Client: The target is the zinc transport system ATP-binding protein from Bacillota.

Target sequence: MYDINIENLSVYYGPVCALQNINLKVKSNEILGIMGPNGGGKTTLLKTILKIIKPTEGKVSIKGDSSIGYVPQFTVFNRSFPINVLDVVLMGKLSRKIKWFQKYSFKDKKDAEELINKLGLLELKNRQIGQLSGGQLQKVLIARALITDPKILILDEPTANLDTKAKKEIHEMLKKLSENKTILIVTHEMKDIFPYIDTAAYVNKTLHYYENPQKLKSEIFEKTYGYSIGTINKEKVIDKKITGHKEDEDDQRII

Starting binder: MEFSPERKEIIEEINELMDEVVRKGGSQKEFKIVLWNLLSAIESGTKTDEEFKEQIEEIREKLNQ

Computed backbone of the complex, before any changes:
Amino acid sequence: MYDINIENLSVYYGPVCALQNINLKVKSNEILGIMGPNGGGKTTLLKTILKIIKPTEGKVSIKGDSSIGYVPQFTVFNRSFPINVLDVVLMGKLSRKIKWFQKYSFKDKKDAEELINKLGLLELKNRQIGQLSGGQLQKVLIARALITDPKILILDEPTANLDTKAKKEIHEMLKKLSENKTILIVTHEMKDIFPYIDTAAYVNKTLHYYENPQKLKSEIFEKTYGYSIGTINKEKVIDKKITGHKEDEDDQRII
Amino acid sequence: MEFSPERKEIIEEINELMDEVVRKGGSQKEFKIVLWNLLSAIESGTKTDEEFKEQIEEIREKLNQ
């Protein structure tokens, strides 16, 4: 039923409370959008689910101790790195412990090639990473996270630096993957993501869960425009305007 | 978010080691895999700055043997 169960989770960094008494249940094959301000605890929440950080209080339970695929916000590869698509996908098989003289098995290579093919990347298999578009690279990073066949996929800002067409392609890929995988997406790109998520969570030290993401979308709208309108009327929605407009407009932000 | 100045310096050291491995030629494939693993750890945030520094020094010592 639930792939992730978070109970009474709190995380402190010394005297600073990053997360306070978080409760969250994530259903199998659900796409959960995790939103909130920078510094509000989204990254701390992800790291706790990934077991990178131990909770100060409470617990995080993963059904069946399933592996988790993780797509971080950005890569550190420079354009000249001697690494191709197949190599990057194979990195997902590497142990977290450094092992000298490690080699990939035949099965590892076969699994990587099959996954590359399933994601429509076969023509790029031998392409150097520096030659890929941002959207192509993002698909490769998703493949890397999938190579261990995880039940749960966690993505940190997966479309932040992509154009509109590439964002749509990634969201559609994730929607298709959710047929058999539970997906958590951390993002501040509010306008583009709502059609692609099943549920939402707003994180700012505490967590508010929304079974219907449109309620969160509406609440954000009210906070953004509330000081300028007083009330919302279906017949008069457009007679207001916002002062204090933000520069990174166009659909990426949540407060 | 941006990396701290210390973490940026660690990333630069890893990239310099990779450049050295490339210059030394294809016989250094094992060093490429280890450096790829270290970059993956940076991306996932699984190691402290001290752990990275220790591992970079170990790699550098082995590369210069």
């Amino acid at each position: 039923m639930y792939d992730i169960n978070i109970e009474n989770l709190s995380v402190y960094y010394g005297p600073v409370c990053a997360l306070q008494n978080i409760n969250l249940k994530v259903k199998s094959n659900e796409i959960l959008g995790i939103m909130g301000p920078n510094g509000g605890g989204k990254t701390t929440l992800l790291k706790t689910i990934l077991k990178i950080i131990k909770p100060t209080e409470g617990k995080v339970s993963i059904k069946g101790d399933s592996s988790i695929g993780y797509v971080p916000q950005f890569t550190v590869f420079n354009r000249s790195f001697p690494i191709n698509v197949l190599d990057v996908v194979l990195m997902g098989k590497l142990s977290r412990k450094i092992k000298w003289f490690q080699k990939y098995s035949f099965k590892d290579k076969k699994d990587a090639e099959e996954l590359i093919n399933k994601l429509g990347l076969l023509e790029l298999k031998n392409r150097q990473i520096g030659q890929l578009s941002g959207g192509q690279l993002q698909k490769v990073l998703i493949a890397r996270a999938l190579i261990t066949d995880p039940k749960i996929l966690i993505l940190d800002e997966p479309t932040a630096n992509l154009d509109t067409k590439a964002k749509k392609e990634i969201h559609e890929m994730l929607k298709k993957l959710s047929e058999n995988k539970t997906i958590l997406i951390v993002t501040h790109e509010m306008k583009d993501i709502f059609p692609y998520i099943d549920t939402a969570a707003y994180v700012n030290k505490t967590l508010h869960y929304y079974e219907n993401p449109q309620k969160l979308k509406s609440e954000i709208f009210e906070k953004t425009y509330g000081y300028s309108i007083g009330t919302i009327n279906k017949e008069k929605v457009i007679d207001k305007k916002i002062t204090g407009h933000k520069e990174d407009e166009d659909d990426q932000r949540i407060i | 978010m941006e990396f701290s100045p210390e973490r940026k310096e660690i990333i630069e050291e890893i990239n310099e080691l990779m450049d050295e491995v490339v210059r030394k030629g294809g016989s250094q494939k094992e060093f490429k895999i280890v450096l790829w693993n270290l970059l993956s750890a940076i991306e996932s945030g699984t190691k402290t700055d001290e752990e990275f520094k220790e591992q970079i020094e170990e790699i550098r010592e082995k590369l210069n043997q």

Consultant: All structures and binding outcomes here are computed predictions, not measurements.

Client: In the first trial, does I42V give the binder better affinity?

Consultant: No, predicted affinity is about equal. Ile42, in the binder's second helix, rests against target Val76. The shorter valine loses that steady contact at little apparent cost. The starting design stays.

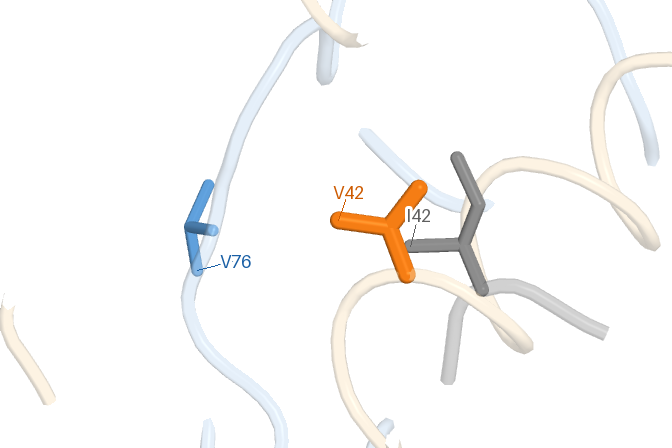
I42V beside target Val76, with the old side chain gray, the new one orange and target residues blue. Dashes in these pictures mark polar contacts in a single prediction; only those that persist from model to model count as bonds in the text.

Client: Does N37Y strengthen the binder's hold?

Consultant: No, modelled binding stays roughly where it was. Tyrosine keeps this second-helix position's hydrogen bond to the backbone of target Ser95 and adds packing against Leu94 and Ile98. The extra contact brings no clear benefit, so binder Asn37 remains.

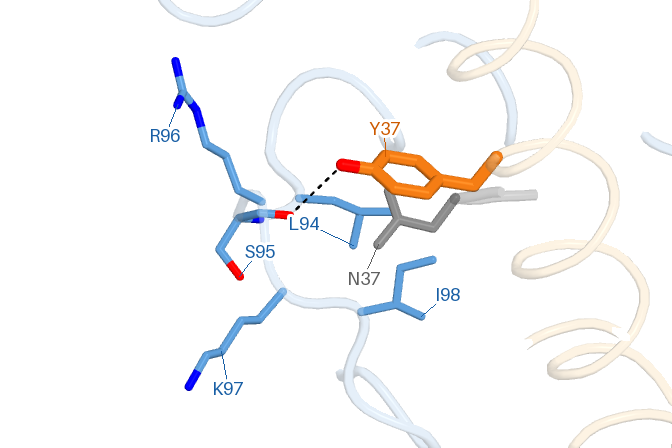
N37Y with target Leu94, Ser95 and Ile98.

Client: Would T48D/Q55E be a step backward?

Consultant: No, the prediction is more like standing still. Binder loop position 48 has no steady target contact either way, and third-helix position 55 still touches target Ile98. Target Arg96 gains a salt bridge with binder Glu51 but also has binder Lys47 nearby, so attraction and repulsion may cancel. Neither replacement is kept.

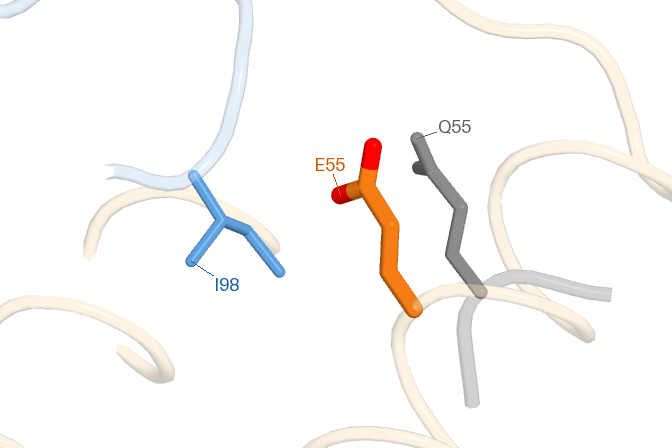
Q55E beside target Ile98.

Client: Say whether I59G raises binding.

Consultant: It doesn't; it lowers predicted binding. Ile59, in the binder's third helix, lies against target Trp100, and the variant cannot be placed reliably. Glycine removes the hydrophobic side chain and may also loosen the helix.

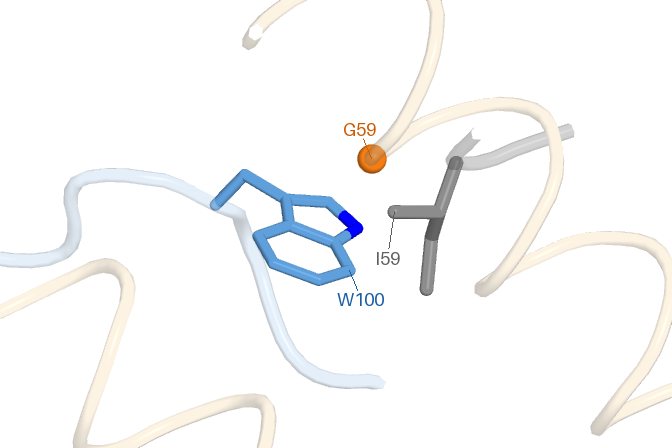
I59G beside target Trp100.

Client: Is S40E/I59L an improvement or a regression?

Consultant: A predicted regression. In the binder's second helix, Ser40 has no steady contact, whereas glutamate forms a salt bridge with target Arg144. Binder Leu59 still meets target Trp100, while target Ile98 trades binder Gln55 for Asn37. These contacts don't explain the loss, and neither replacement can be blamed alone.

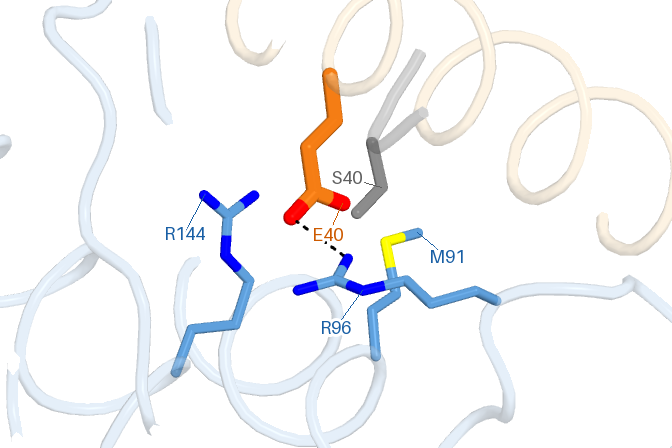
S40E with target Met91, Arg96 and Arg144.

Client: Does V34Y cost us anything?

Consultant: Yes, a great deal of predicted binding. Val34, in the binder's second helix, nestles against target Ile98 and Trp100. The variant has no dependable bound arrangement, perhaps because tyrosine is too bulky for that space.

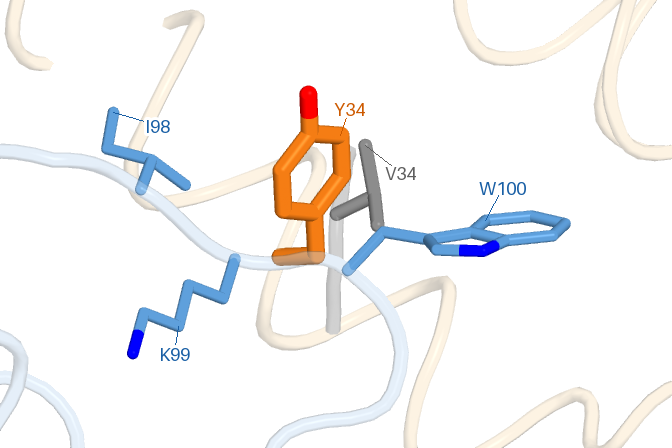
V34Y with target Ile98, Lys99 and Trp100.

Client: Does I42V/E43D give better affinity than the starting design?

Consultant: Yes, far better predicted affinity, making this the best design so far. In the binder's second helix, Asp43 gives up Glu43's salt bridge to target Arg144 but lies along the target loop from Pro72 to Val76. It keeps the hydrogen bond to Val76's backbone and adds bonds to Thr75's backbone and side chain.

Binder Val42 touches target Val76, binder Asn15 gains a hydrogen bond to target Asn78, and binder Leu39 leaves target Phe77. Since I42V alone changes little, E43D probably drives the gain, its shorter side chain fitting the loop more closely. Both replacements carry forward.

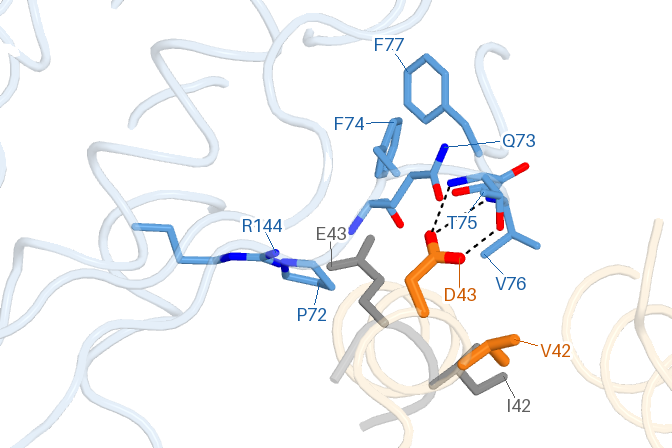
I42V/E43D with target Pro72 through Phe77 and Arg144.

Client: Does M18Q strengthen that design's hold?

Consultant: No, modelled binding gets much weaker. Met18, in the binder's first helix, sits against target Asn78 and Phe81. Glutamine still touches Phe81 and hydrogen-bonds to Asn78, but binder Asn15 loses its own bond there, and binder Asp43 loses target Gln73. A polar amide seems a poor substitute for methionine's nonpolar packing.

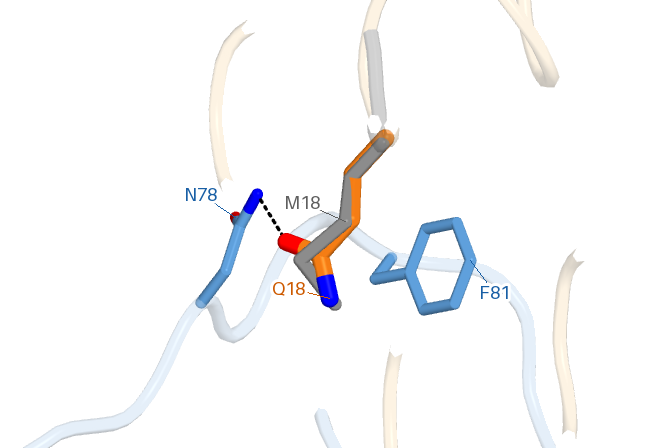
M18Q with target Asn78 and Phe81.

Client: Would M18T be a step backward?

Consultant: Yes, predicted binding worsens sharply, and the binder's placement becomes uncertain. Short, branched threonine probably cannot reach across target Asn78 and Phe81 as methionine does.

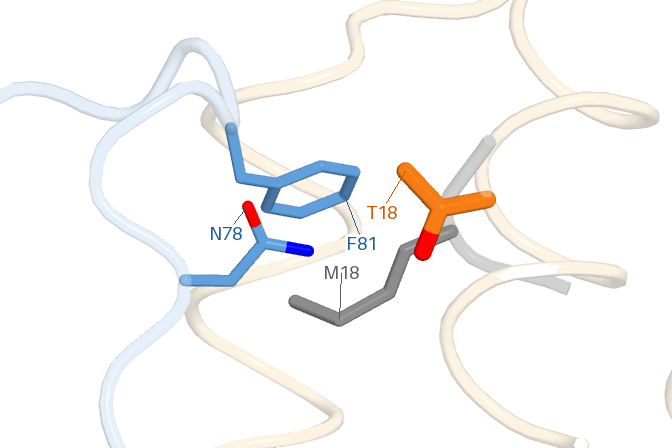
M18T laid onto the earlier design's pose, with target Asn78 and Phe81.

Client: Say whether E58F raises binding.

Consultant: It doesn't; computed binding falls steeply. Glu58, in the binder's third helix, hydrogen-bonds to target Trp100, whereas phenylalanine only leans against it. Contacts shift elsewhere too: target Asn78 trades binder Asn15 for Asp19, and binder Lys29 loses its salt bridge to target Asp87. The bond to tryptophan may help align the whole binder.

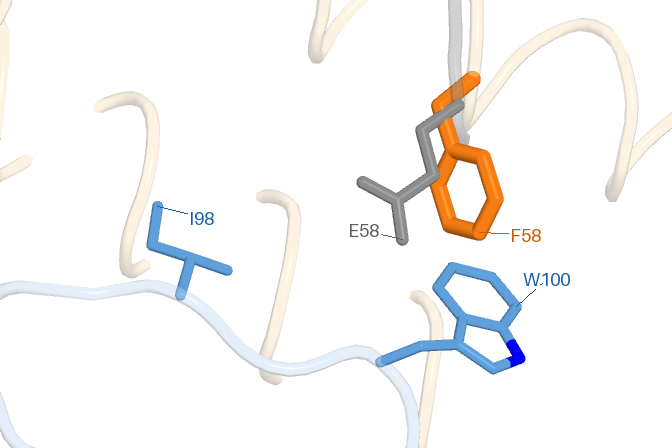
E58F with target Ile98 and Trp100.

Client: Is Q55E alone an improvement or a regression over the best design so far?

Consultant: A predicted improvement, and it carries forward. Glutamine and glutamate both touch target Ile98 from the third helix, so the contacts don't explain it. The earlier neutral trial included T48D and lacked I42V/E43D, and either difference could matter.

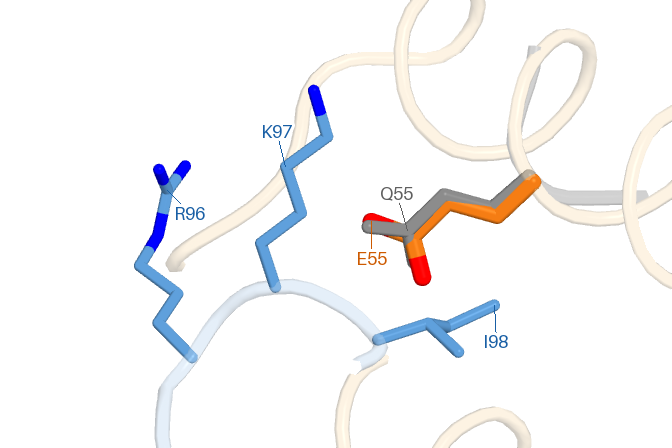
Q55E with target Arg96, Lys97 and Ile98.

Client: Does E30L cost us any binding?

Consultant: Yes, the predicted loss is large. Glu30, in the binder's second helix, rests on target Trp100 and hydrogen-bonds to the backbone of Phe101. Leucine's side chain cannot make that bond, which may be why the variant finds no convincing placement.

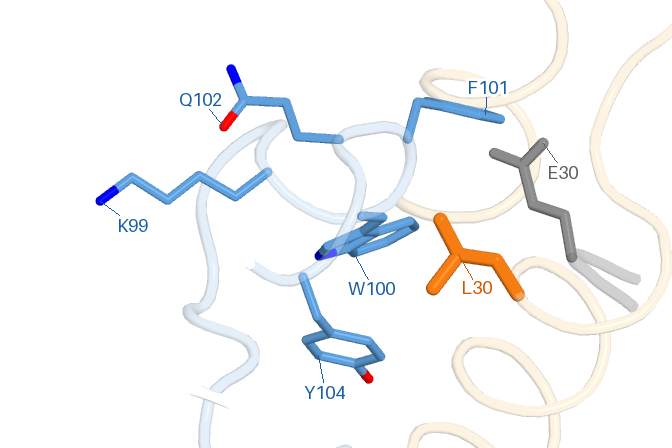
E30L with target Trp100, Phe101 and their neighbours.

Client: Does L39W give better affinity?

Consultant: No, far poorer predicted affinity. Leu39, in the binder's second helix, packs against target Val76, while tryptophan only grazes Val76 and Phe77. Despite new contacts elsewhere, binder Val42 loses its packing on target Val76, and binder Asp43 its packing on target Thr75. The large ring probably disturbs the fit along this loop.

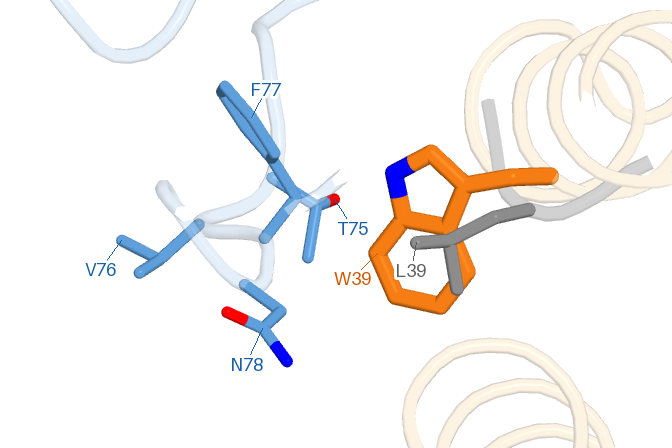
L39W with target Thr75 through Asn78.

Client: Does M18F strengthen the hold?

Consultant: No, binding is expected to be much weaker. Phenylalanine keeps contact with target Phe81 but loses Asn78, although binder Glu30 gains packing on target Phe101. Taken with glutamine and threonine, this suggests the position needs methionine's combination of reach, flexibility and nonpolar character.

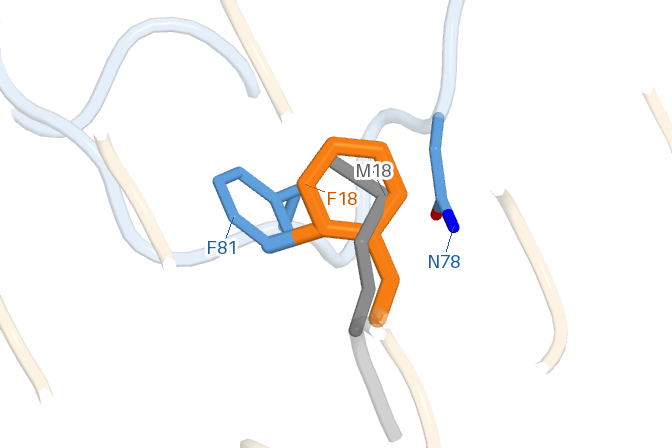
M18F with target Asn78 and Phe81.

Client: Would S40Y be a step backward?

Consultant: No, a predicted step forward, and it is kept. In the best design so far, second-helix Ser40 hydrogen-bonds to target Arg144. Tyrosine instead settles against target Pro72, Phe74, Leu141 and Arg144. Binder Asn37 now bonds to that arginine, and binder Trp36 reaches target Phe74. The ring appears to fill a largely nonpolar space that serine leaves open.

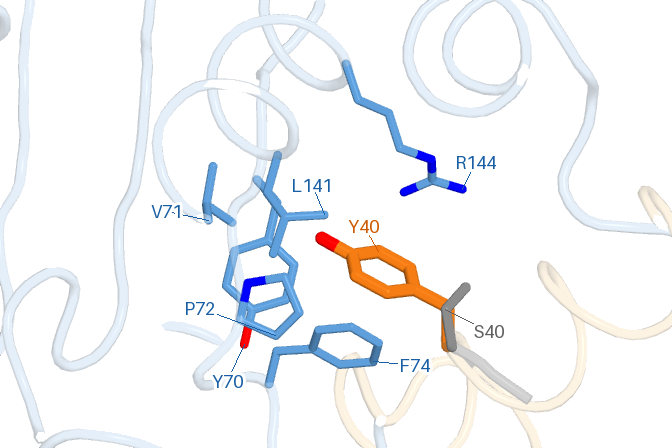
S40Y with target Pro72, Phe74, Leu141 and Arg144.

Client: Which design ranks best overall?

Consultant: The S40Y/I42V/E43D/Q55E variant, predicted to bind far better than the start.

Its sequence: MEFSPERKEIIEEINELMDEVVRKGGSQKEFKIVLWNLLYAVDSGTKTDEEFKEEIEEIREKLNQ

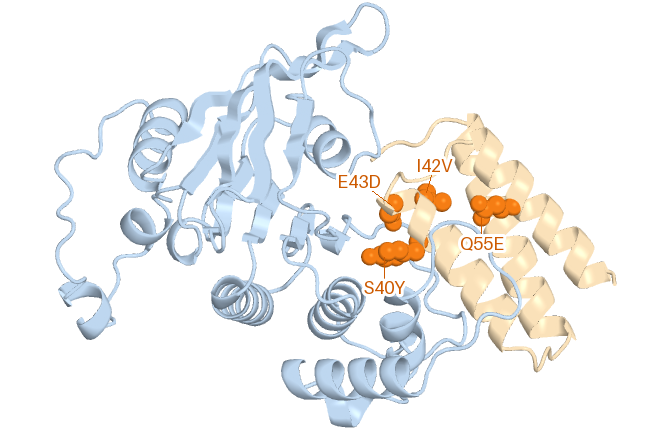
The final complex, with the target pale blue, the binder pale orange and side chains that differ from the start as orange spheres.

Client: What does this target want from a binder?

Consultant: The predictions favor an interface centred on the binder's second helix. There, a short acidic Asp43 hydrogen-bonds to target Thr75 and Val76, aromatic Tyr40 sits by target Phe74 and Leu141, and aliphatic Leu39 and Val42 meet target Val76. Binder Trp36 also covers a broad hydrophobic patch, though no trial varies it.

Around target Ile98 and Trp100, they favor the binder's hydrophobic Val34 and Ile59, with glutamates at 30, 55 and 58. Target Asn78 and Phe81 suit the binder's flexible Met18.

They disfavor large rings at binder positions 34 and 39, glycine at 59, polar or aromatic substitutes at 18, and trading the hydrogen bonds at 30 and 58 for hydrophobic side chains.